# Substitutions in an antibody Fv directed at ribosome-binding factor A

The target is ribosome-binding factor A from Chloroflexota.

Target sequence: MARTREISKQRIQEGLHQVLADLLRLELRDERLQFVTITSVALDAALATAEVWVCAPAGKPNLQSKILAALDENSPLLRRELAARVRLRRIPALRFRWDPAPDHAAHMEDLIASLPDAHA

Starting Fv, numbered sequentially along each chain: VH: QVQLQQSGPELVKPGASVKISCKASGYDFEDHSINWVKQRPGQGLEWIGRILLFFDDINYSEKFKGKATLTADKSSSTAYMHLSSLTSVDSAVYFCARRDASSDIEGAFAYWGQGTSVTVSS VL: DILLTQSPAILSVSPGERVSLSCRASQSVGNVLHWYQQRTNGSPRPLIKYATQSVSGIPSRFSGSGSGTDFTLNINSVESEDIADYFCQQGLSSPTTFGAGTKLELK

The two are predicted to dock like this:
Amino acid sequence: MARTREISKQRIQEGLHQVLADLLRLELRDERLQFVTITSVALDAALATAEVWVCAPAGKPNLQSKILAALDENSPLLRRELAARVRLRRIPALRFRWDPAPDHAAHMEDLIASLPDAHA
Amino acid sequence: QVQLQQSGPELVKPGASVKISCKASGYDFEDHSINWVKQRPGQGLEWIGRILLFFDDINYSEKFKGKATLTADKSSSTAYMHLSSLTSVDSAVYFCARRDASSDIEGAFAYWGQGTSVTVSS
Amino acid sequence: DILLTQSPAILSVSPGERVSLSCRASQSVGNVLHWYQQRTNGSPRPLIKYATQSVSGIPSRFSGSGSGTDFTLNINSVESEDIADYFCQQGLSSPTTFGAGTKLELK
């Protein structure tokens, strides 16, 4: 029972991560989110809430809070797009968290170098 | 209310440089990019580049690489465009502009400065 | 770069007439096409965004239609204050580009 739920939950988390990453990359229309990367997705036991961990280039004292606010503003759109792309009975609520790991600063520099050119 | 106030007209000789300012007010300056646009009579509008202040990221049109340099001073809420090695084709009105919302990077430019006329004469 | 071709270059009309201004893109821009008005010695201001969406505060006589490569700005009853240049802009592909404009004149 617990082992089977954990395997199923892990597959759902991987699917959500992939779809959310694609949505941010391809459907992103918010310039505050242009360099945001999803590092992981963690579902709660009830599959009602997904914690979505993010990072972006460091630089501004309040950048993290502004990015998280921008993600919250876009959450209804993201959930609507998830509903169209994933086969879940119920789309979990999204909770965005900042990933503070030092290794992510180096990783972010590599990811930014690989991203398409920014819109004008 | 959002305002973009540009520096005054410039009359310069060929080979000189000019630095145009664009002072922003009425919003959090760092939350929005500033775009620069050139207008010559009969030529319409040309996008020069933008400075994305949120990430300190700058993009230029290929045509203007080496001609224009975009900077900003966040403490004074002022964006700058430096134009170098001026020739007669650089005579134009230059605008700074901002989109309506950070959430809509494909959107229209809702806010424009009044324009800065640059005249290059021999 | 996506070329935007506007026609006619100059349009002379009487007050009260309905006018249509054309903008054609060299490749599809979807609906990411915006229309601007620029009065003499003024700055551009948006009229229509995303091909058909009215900008807040713009008179209802302005409307837009089209998608893909062919777009139209309509003014259903021209007023003297509408004397201006009108530009289209595509925002889909970098670099963003503008048409050369249509100059609207009253007879």
């Amino acid at each position: 029972m617990a082992r089977t739920r954990e395997i199923s939950k892990q597959r759902i988390q991987e699917g959500l991560h992939q779809v959310l990453a694609d949505l941010l990359r391809l459907e992103l229309r918010d310039e505050r989110l242009q360099f945001v990367t999803i590092t992981s997705v963690a579902l709660d036991a009830a599959l009602a809430t997904a914690e979505v961990w993010v990072c972006a280039p460091a630089g501004k004292p309040n950048l993290q809070s502004k990015i998280l606010a921008a993600l919250d503003e876009n959450s209804p759109l993201l959930r609507r797009e998830l509903a169209a792309r994933v086969r879940l009975r119920r789309i979990p609520a999204l909770r965005f968290r900042w990933d503070p790991a030092p290794d992510h600063a180096a990783h972010m520099e590599d990811l930014i170098a690989s991203l398409p050119d920014a819109h004008a | 209310q959002v305002q973009l106030q540009q520096s005054g007209p410039e009359l310069v000789k060929p080979g000189a440089s000019v630095k145009i300012s664009c002072k922003a007010s009425g919003y959090d300056f760092e939350d929005h990019s500033i775009n620069w646009v050139k207008q010559r009579p009969g030529q319409g509008l040309e996008w020069i580049g933008r400075i994305l202040l949120f990430f300190d990221d700058i993009n230029y049109s290929e045509k203007f690489k080496g001609k224009a340099t975009l900077t900003a001073d966040k403490s004074s809420s002022t964006a700058y465009m430096h134009l170098s090695s001026l020739t007669s084709v650089d005579s134009a009105v230059y605008f700074c502009a901002r989109r309506d919302a950070s959430s809509d990077i494909e959107g229209a430019f809702a806010y424009w400065g009044q324009g800065t006329s640059v005249t290059v004469s021999s | 770069d996506i070329l935007l071709t506007q026609s006619p270059a100059i349009l002379s009309v009487s007050p009260g007439e309905r006018v249509s201004l054309s903008c054609r893109a060299s490749q599809s821009v979807g609906n990411v096409l915006h229309w601007y008005q620029q009065r003499t010695n003024g700055s551009p201001r948006p009229l229509i965004k995303y091909a058909t969406q009215s900008v807040s505060g713009i008179p209802s006589r302005f409307s837009g239609s089209g998608s893909g490569t062919d777009f139209t700005l309509n003014i259903n009853s021209v007023e003297s204050e509408d004397i201006a240049d009108y530009f289209c802009q595509q925002g889909l592909s970098s670099p963003t580009t503008f048409g050369a404009g249509t100059k609207l004149e009253l007879k």

Every structure and outcome below is a computed prediction, and none has been confirmed by experiment.

## Contacts along the target loop from R29 to R32

The first step substitutes S to D at position 102 of VH, in CDR-H3, and is disfavored by the calculation. The serine forms a backbone-to-backbone hydrogen bond with target E31 and rests against target R32. The aspartate variant cannot be placed reliably on the target, so its contacts are unknown. The starting sequence remains the working design.

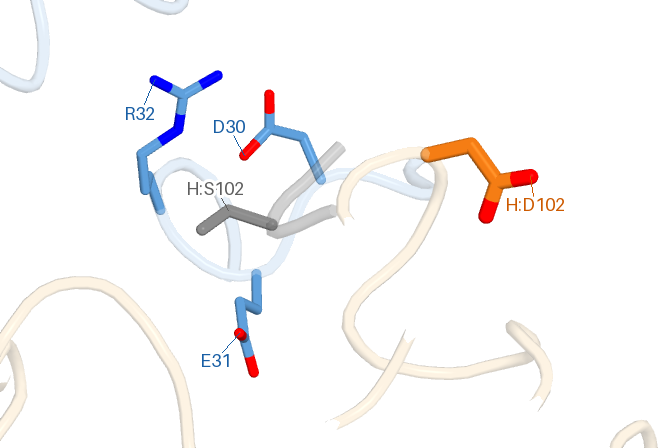
S to D at VH position 102, overlaid on the earlier design's pose, with the old side chain in gray, the new one in orange and target D30, E31 and R32 in blue. Throughout, dashed lines are the polar contacts of just the one model drawn; the text goes by what most predictions agree on, which may be fewer bonds.

The next step pairs S to N at position 33 of VH (CDR-H1) with Y to D at position 50 of VL (CDR-L2), and the result is a predicted loss. VH S33 hydrogen bonds to target E31 through both backbone and side chain, while VL Y50 only grazes target R29. The variant has no dependable modelled arrangement, and this step alone cannot divide the loss between the substitutions. Neither is kept.

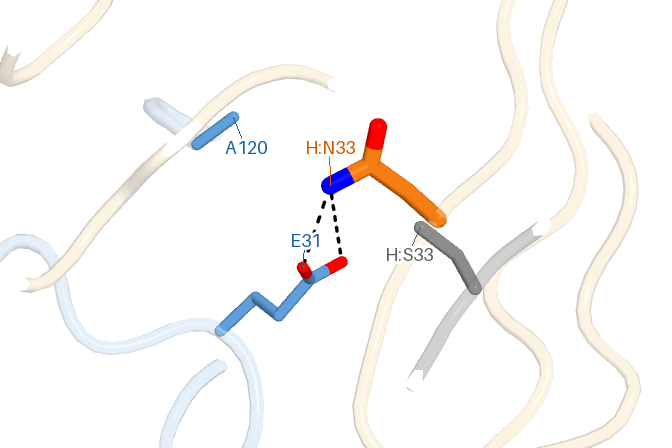
S to N at VH position 33, with target E31 and A120.

Substituting S to K at position 103 of VH, in CDR-H3, is predicted to weaken binding. The serine makes only glancing contact with target R29, D30 and R32. A lysine might be repelled by the two arginines, but the modelled complex is too uncertain to show this, and the working design is unchanged.

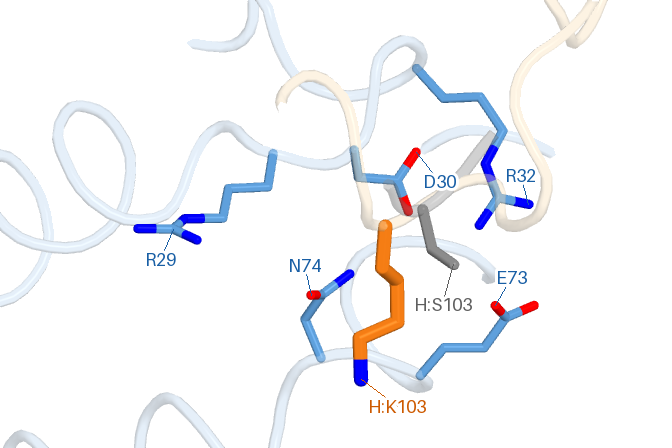
S to K at VH position 103, with target R29, D30, R32, E73 and N74.

Back at position 102 of VH, S to Q is inferior by the score and is dropped. Whether the backbone bond to target E31 and the contact with R32 survive is unclear, because the variant lacks a well-defined binding mode. Glutamine is neutral, so negative charge alone cannot explain both losses at this position.

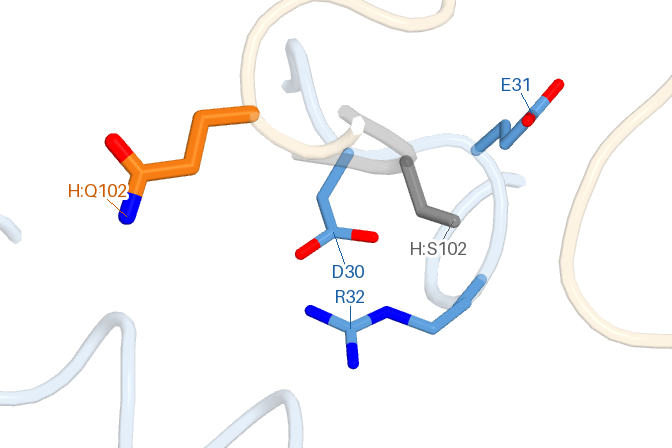
S to Q at VH position 102, overlaid on the earlier design's pose, with target D30, E31 and R32.

S to R at position 102 of VH is expected to reduce affinity. Again, no trustworthy contacts replace those of the serine, which stays. Acidic, neutral and basic replacements all lose, and all are larger than serine. A reasonable inference is that the close approach of this backbone to target E31 leaves room only for a small side chain.

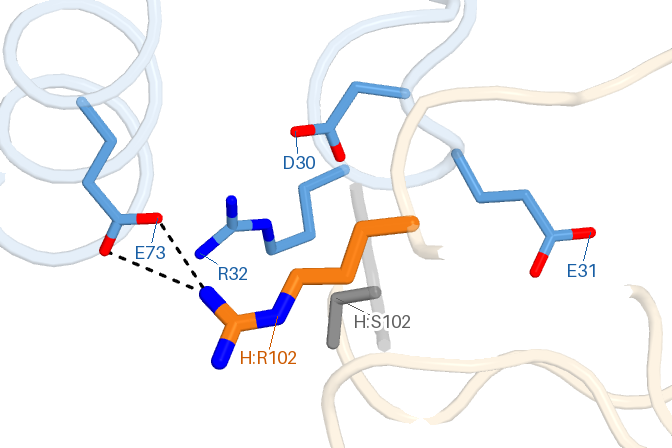
S to R at VH position 102, with target D30, E31, R32 and E73.

Further along CDR-H3, D to E at position 104 of VH gives a predicted loss and is not retained. The aspartate's backbone hydrogen bonds to that of target R29, whereas the glutamate variant's placement is uncertain. Because the charge is conserved, the result suggests that side-chain length or its effect on loop shape matters here.

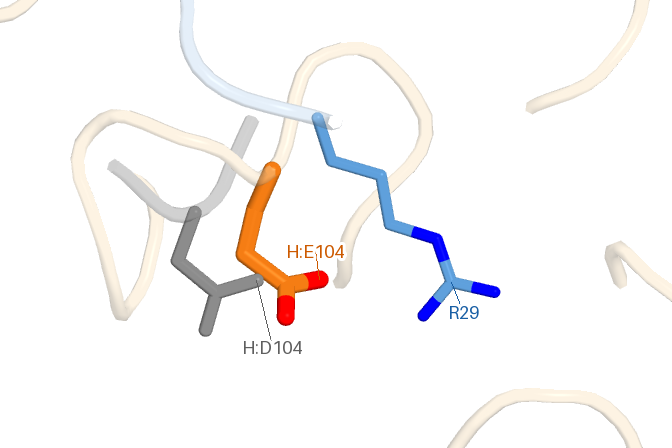
D to E at VH position 104, with target R29.

S to H at position 103 of VH is favored by the calculation. Where serine hardly reaches the target, histidine lies against target D30 and R32 and forms a main-chain hydrogen bond with the backbone of E31. Two backbone hydrogen bonds disappear elsewhere, from VH L53 to target K60 and from VH D104 to target R29. The compact, largely neutral ring plausibly fills space that serine leaves empty, without bringing lysine's positive charge near the arginines. H103 enters the working design.

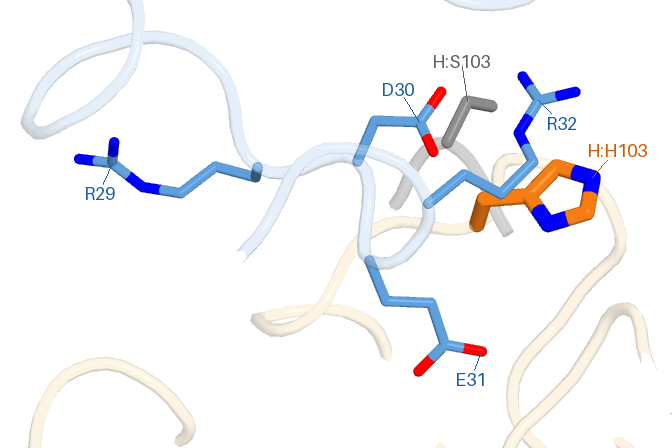
S to H at VH position 103, with target R29, D30, E31 and R32.

On this background, S to N at position 33 of VH, now made alone, produces a large predicted loss. The serine's hydrogen bonds to target E31 give way to a complex that cannot be modelled with confidence. The substitution is thus unfavorable without any change in VL, probably because the longer amide cannot reproduce the geometry of a short hydroxyl beside the carboxylate. S33 is retained.

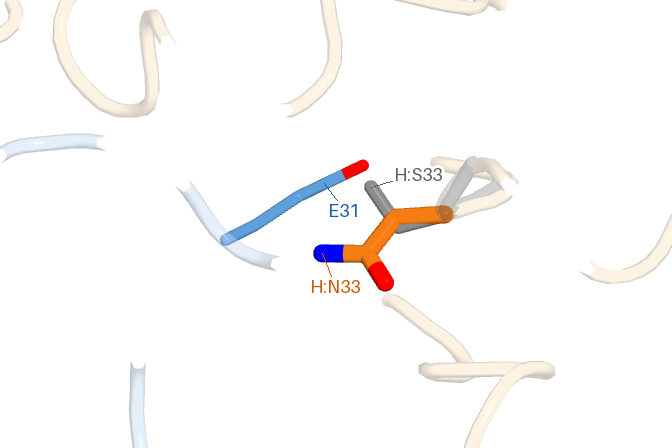
S to N at VH position 33, overlaid on the earlier design's pose, with target E31.

E to G at position 106 of VH, in CDR-H3, leaves predicted binding essentially unchanged. The glutamate lies along target R29 and forms a salt bridge with it, while glycine keeps only a marginal contact. However, that arginine gains a salt bridge with VH D104 and a hydrogen bond to the backbone of VL G91, which may compensate. The working design keeps E106.

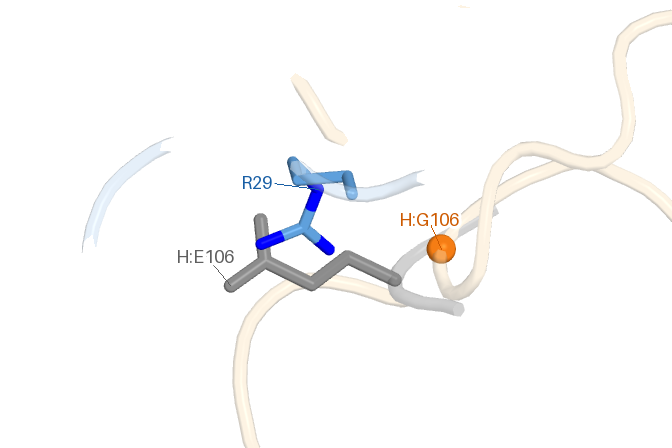
E to G at VH position 106, with target R29.

## CDR-H2, CDR-H3 and the surface between target loop and helix

The following step combines two VH substitutions, F to L at position 55 (CDR-H2) and I to R at position 105 (CDR-H3), and is predicted to strengthen binding. F55 contacts target R32, F35 and the helix residue I67, and leucine keeps the first two. I105 sits against target R29 and E31 and shares a backbone hydrogen bond with R29. Arginine gives up the E31 contact, preserves the rest and adds hydrogen bonds to the backbone of target L28 and R29, whose carbonyls suit a guanidinium donor.

Elsewhere, VH E30 gains salt bridges with target K60 and K66, and VH L53 recovers its backbone bond to K60. The added polar contacts may account for the gain, but neither substitution can be credited separately. Both are carried forward.

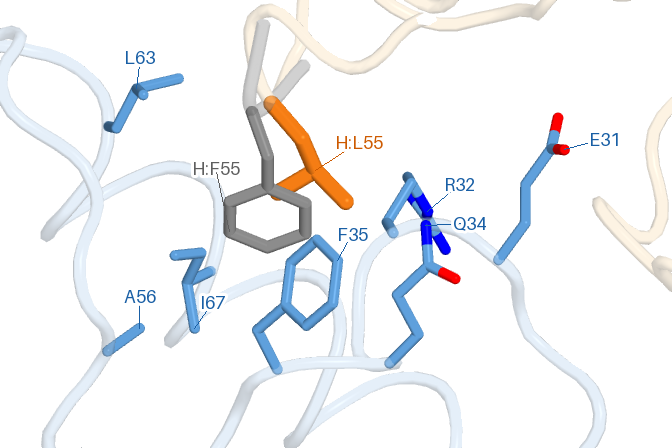
F to L at VH position 55, with nearby target residues including R32, Q34, F35 and I67.

At the adjacent CDR-H2 site, F to L at position 54 of VH is superior by the score. Phenylalanine lies against target R32 and the helix residues L63, K66 and I67, and leucine retains all but I67. VH D31 now settles against target K66, while VH R105 loses its side-chain hydrogen bond to the target R29 backbone. Leucine may fit between loop and helix more easily than a rigid ring while still supplying nonpolar surface. L54 joins the working design.

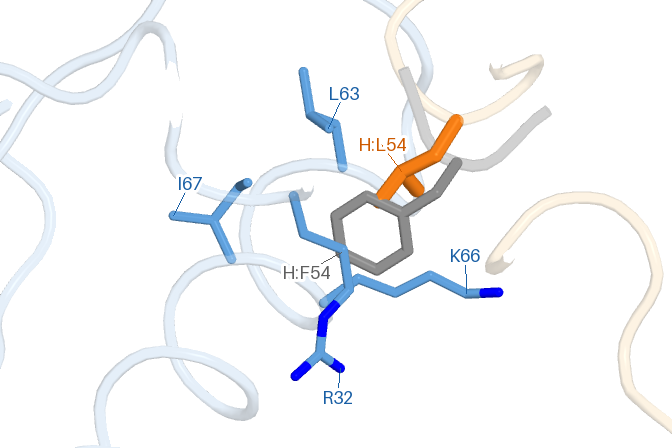
F to L at VH position 54, with target R32, L63, K66 and I67.

L to A at position 54 together with L to V at position 55, both in VH, is strongly disfavored by the calculation. Alanine scarcely reaches target R32, L63 and K66, which L54 covers. Valine keeps target R32 and picks up I67, but loses the contacts of L55 with Q34 and F35. A new salt bridge from VH R99 to target E31 and a restored bond from VH R105 to the target R29 backbone do not offset the change. The shorter pair probably buries too little surface, although the share of each substitution is unknown. Both leucines stay.

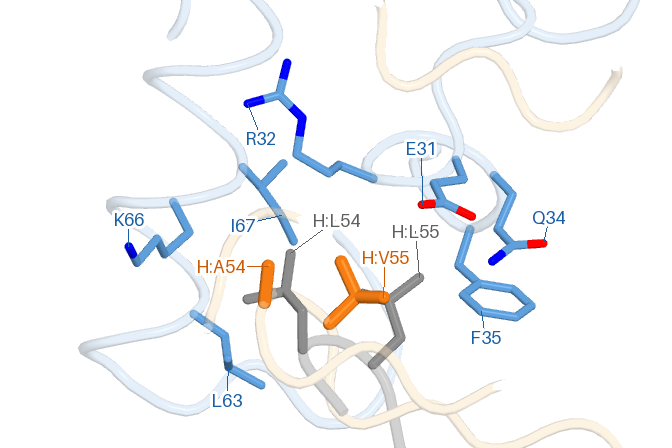
L to A at VH position 54 and L to V at VH position 55, with target residues including R32, Q34, F35, L63, K66 and I67.

L to F at position 53 of VH, also in CDR-H2, is about neutral by the score. Leucine engages target K60 through a backbone hydrogen bond, whereas phenylalanine leans against that lysine. VH E30 gains a hydrogen bond to target N62, and VH R99 a salt bridge with target E31. The contacts do not explain why these additions bring no benefit, and L53 remains.

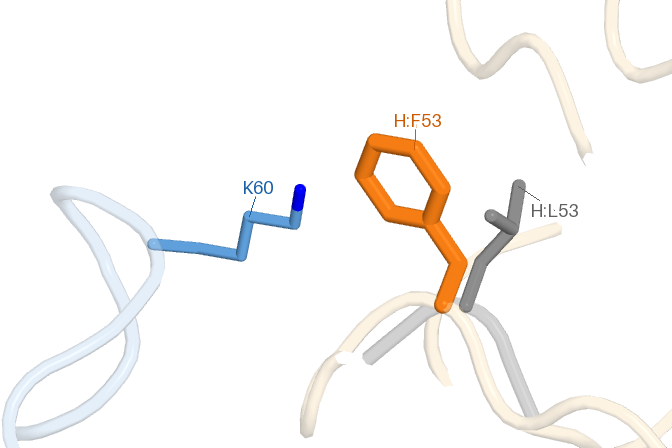
L to F at VH position 53, with target K60.

## CDR-L3

P to I at position 95 of VL yields no appreciable predicted change. Neither residue holds a consistent contact with the target, which probably explains the indifference, and the working design keeps proline.

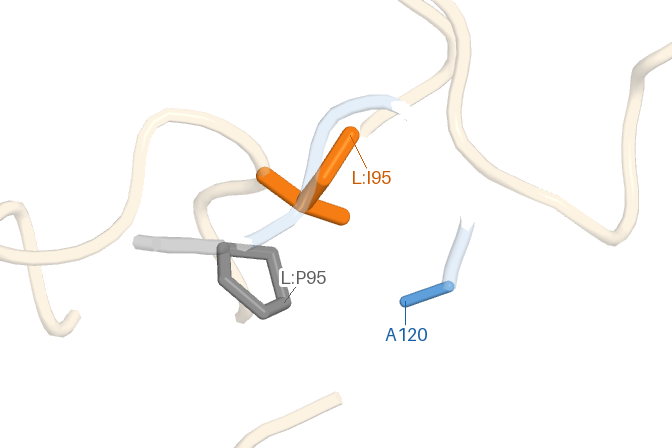
P to I at VL position 95, with target A120.

## The interface as a whole

The best design overall carries four VH substitutions: F to L at positions 54 and 55, S to H at position 103 and I to R at position 105. It is far superior to the start by the score, and its interface is predicted with confidence.

Final sequence: VH: QVQLQQSGPELVKPGASVKISCKASGYDFEDHSINWVKQRPGQGLEWIGRILLLLDDINYSEKFKGKATLTADKSSSTAYMHLSSLTSVDSAVYFCARRDASHDREGAFAYWGQGTSVTVSS VL: DILLTQSPAILSVSPGERVSLSCRASQSVGNVLHWYQQRTNGSPRPLIKYATQSVSGIPSRFSGSGSGTDFTLNINSVESEDIADYFCQQGLSSPTTFGAGTKLELK

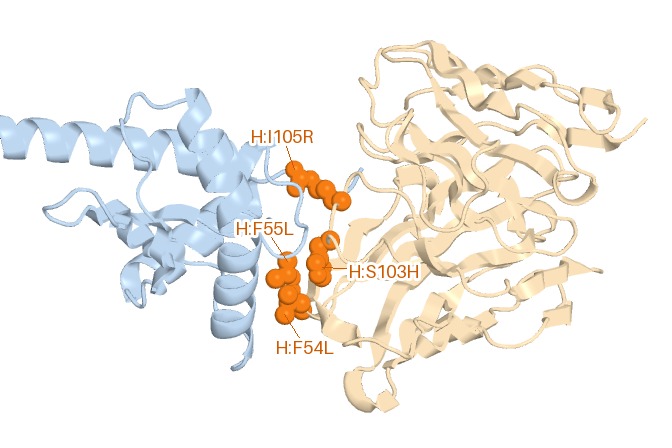
The whole final complex, with the target in pale blue, the Fv in pale orange and the side chains that differ from the start as orange spheres.

The predictions favor a binder that follows the backbone of the target loop from L28 to R32. In VH, this means a small hydroxyl at position 33 for target E31, a small residue at 102, histidine at 103 and aspartate rather than glutamate at 104. Arginine at 105 supplies a donor for the target backbone, although it is tested only alongside L55. VH D104 and E106 both pair with target R29, and the E106 salt bridge appears dispensable.

Between loop and helix, the calculation prefers medium-sized nonpolar residues at VH positions 54 and 55, covering target R32, Q34, F35, L63 and K66, with no apparent need to reach I67. Acidic residues border this patch in the model, with VH D28, E30 and D31 facing target K66 and VH D56 facing K60, though none is varied directly.

The changes to avoid, on these predictions, are asparagine at VH 33, larger side chains at 102, lysine at 103, a longer acid at 104 and shortening 54 and 55 together below leucine. Glycine at VH 106, an aromatic ring at VH 53 and isoleucine at VL 95 are tolerated but offer no predicted gain.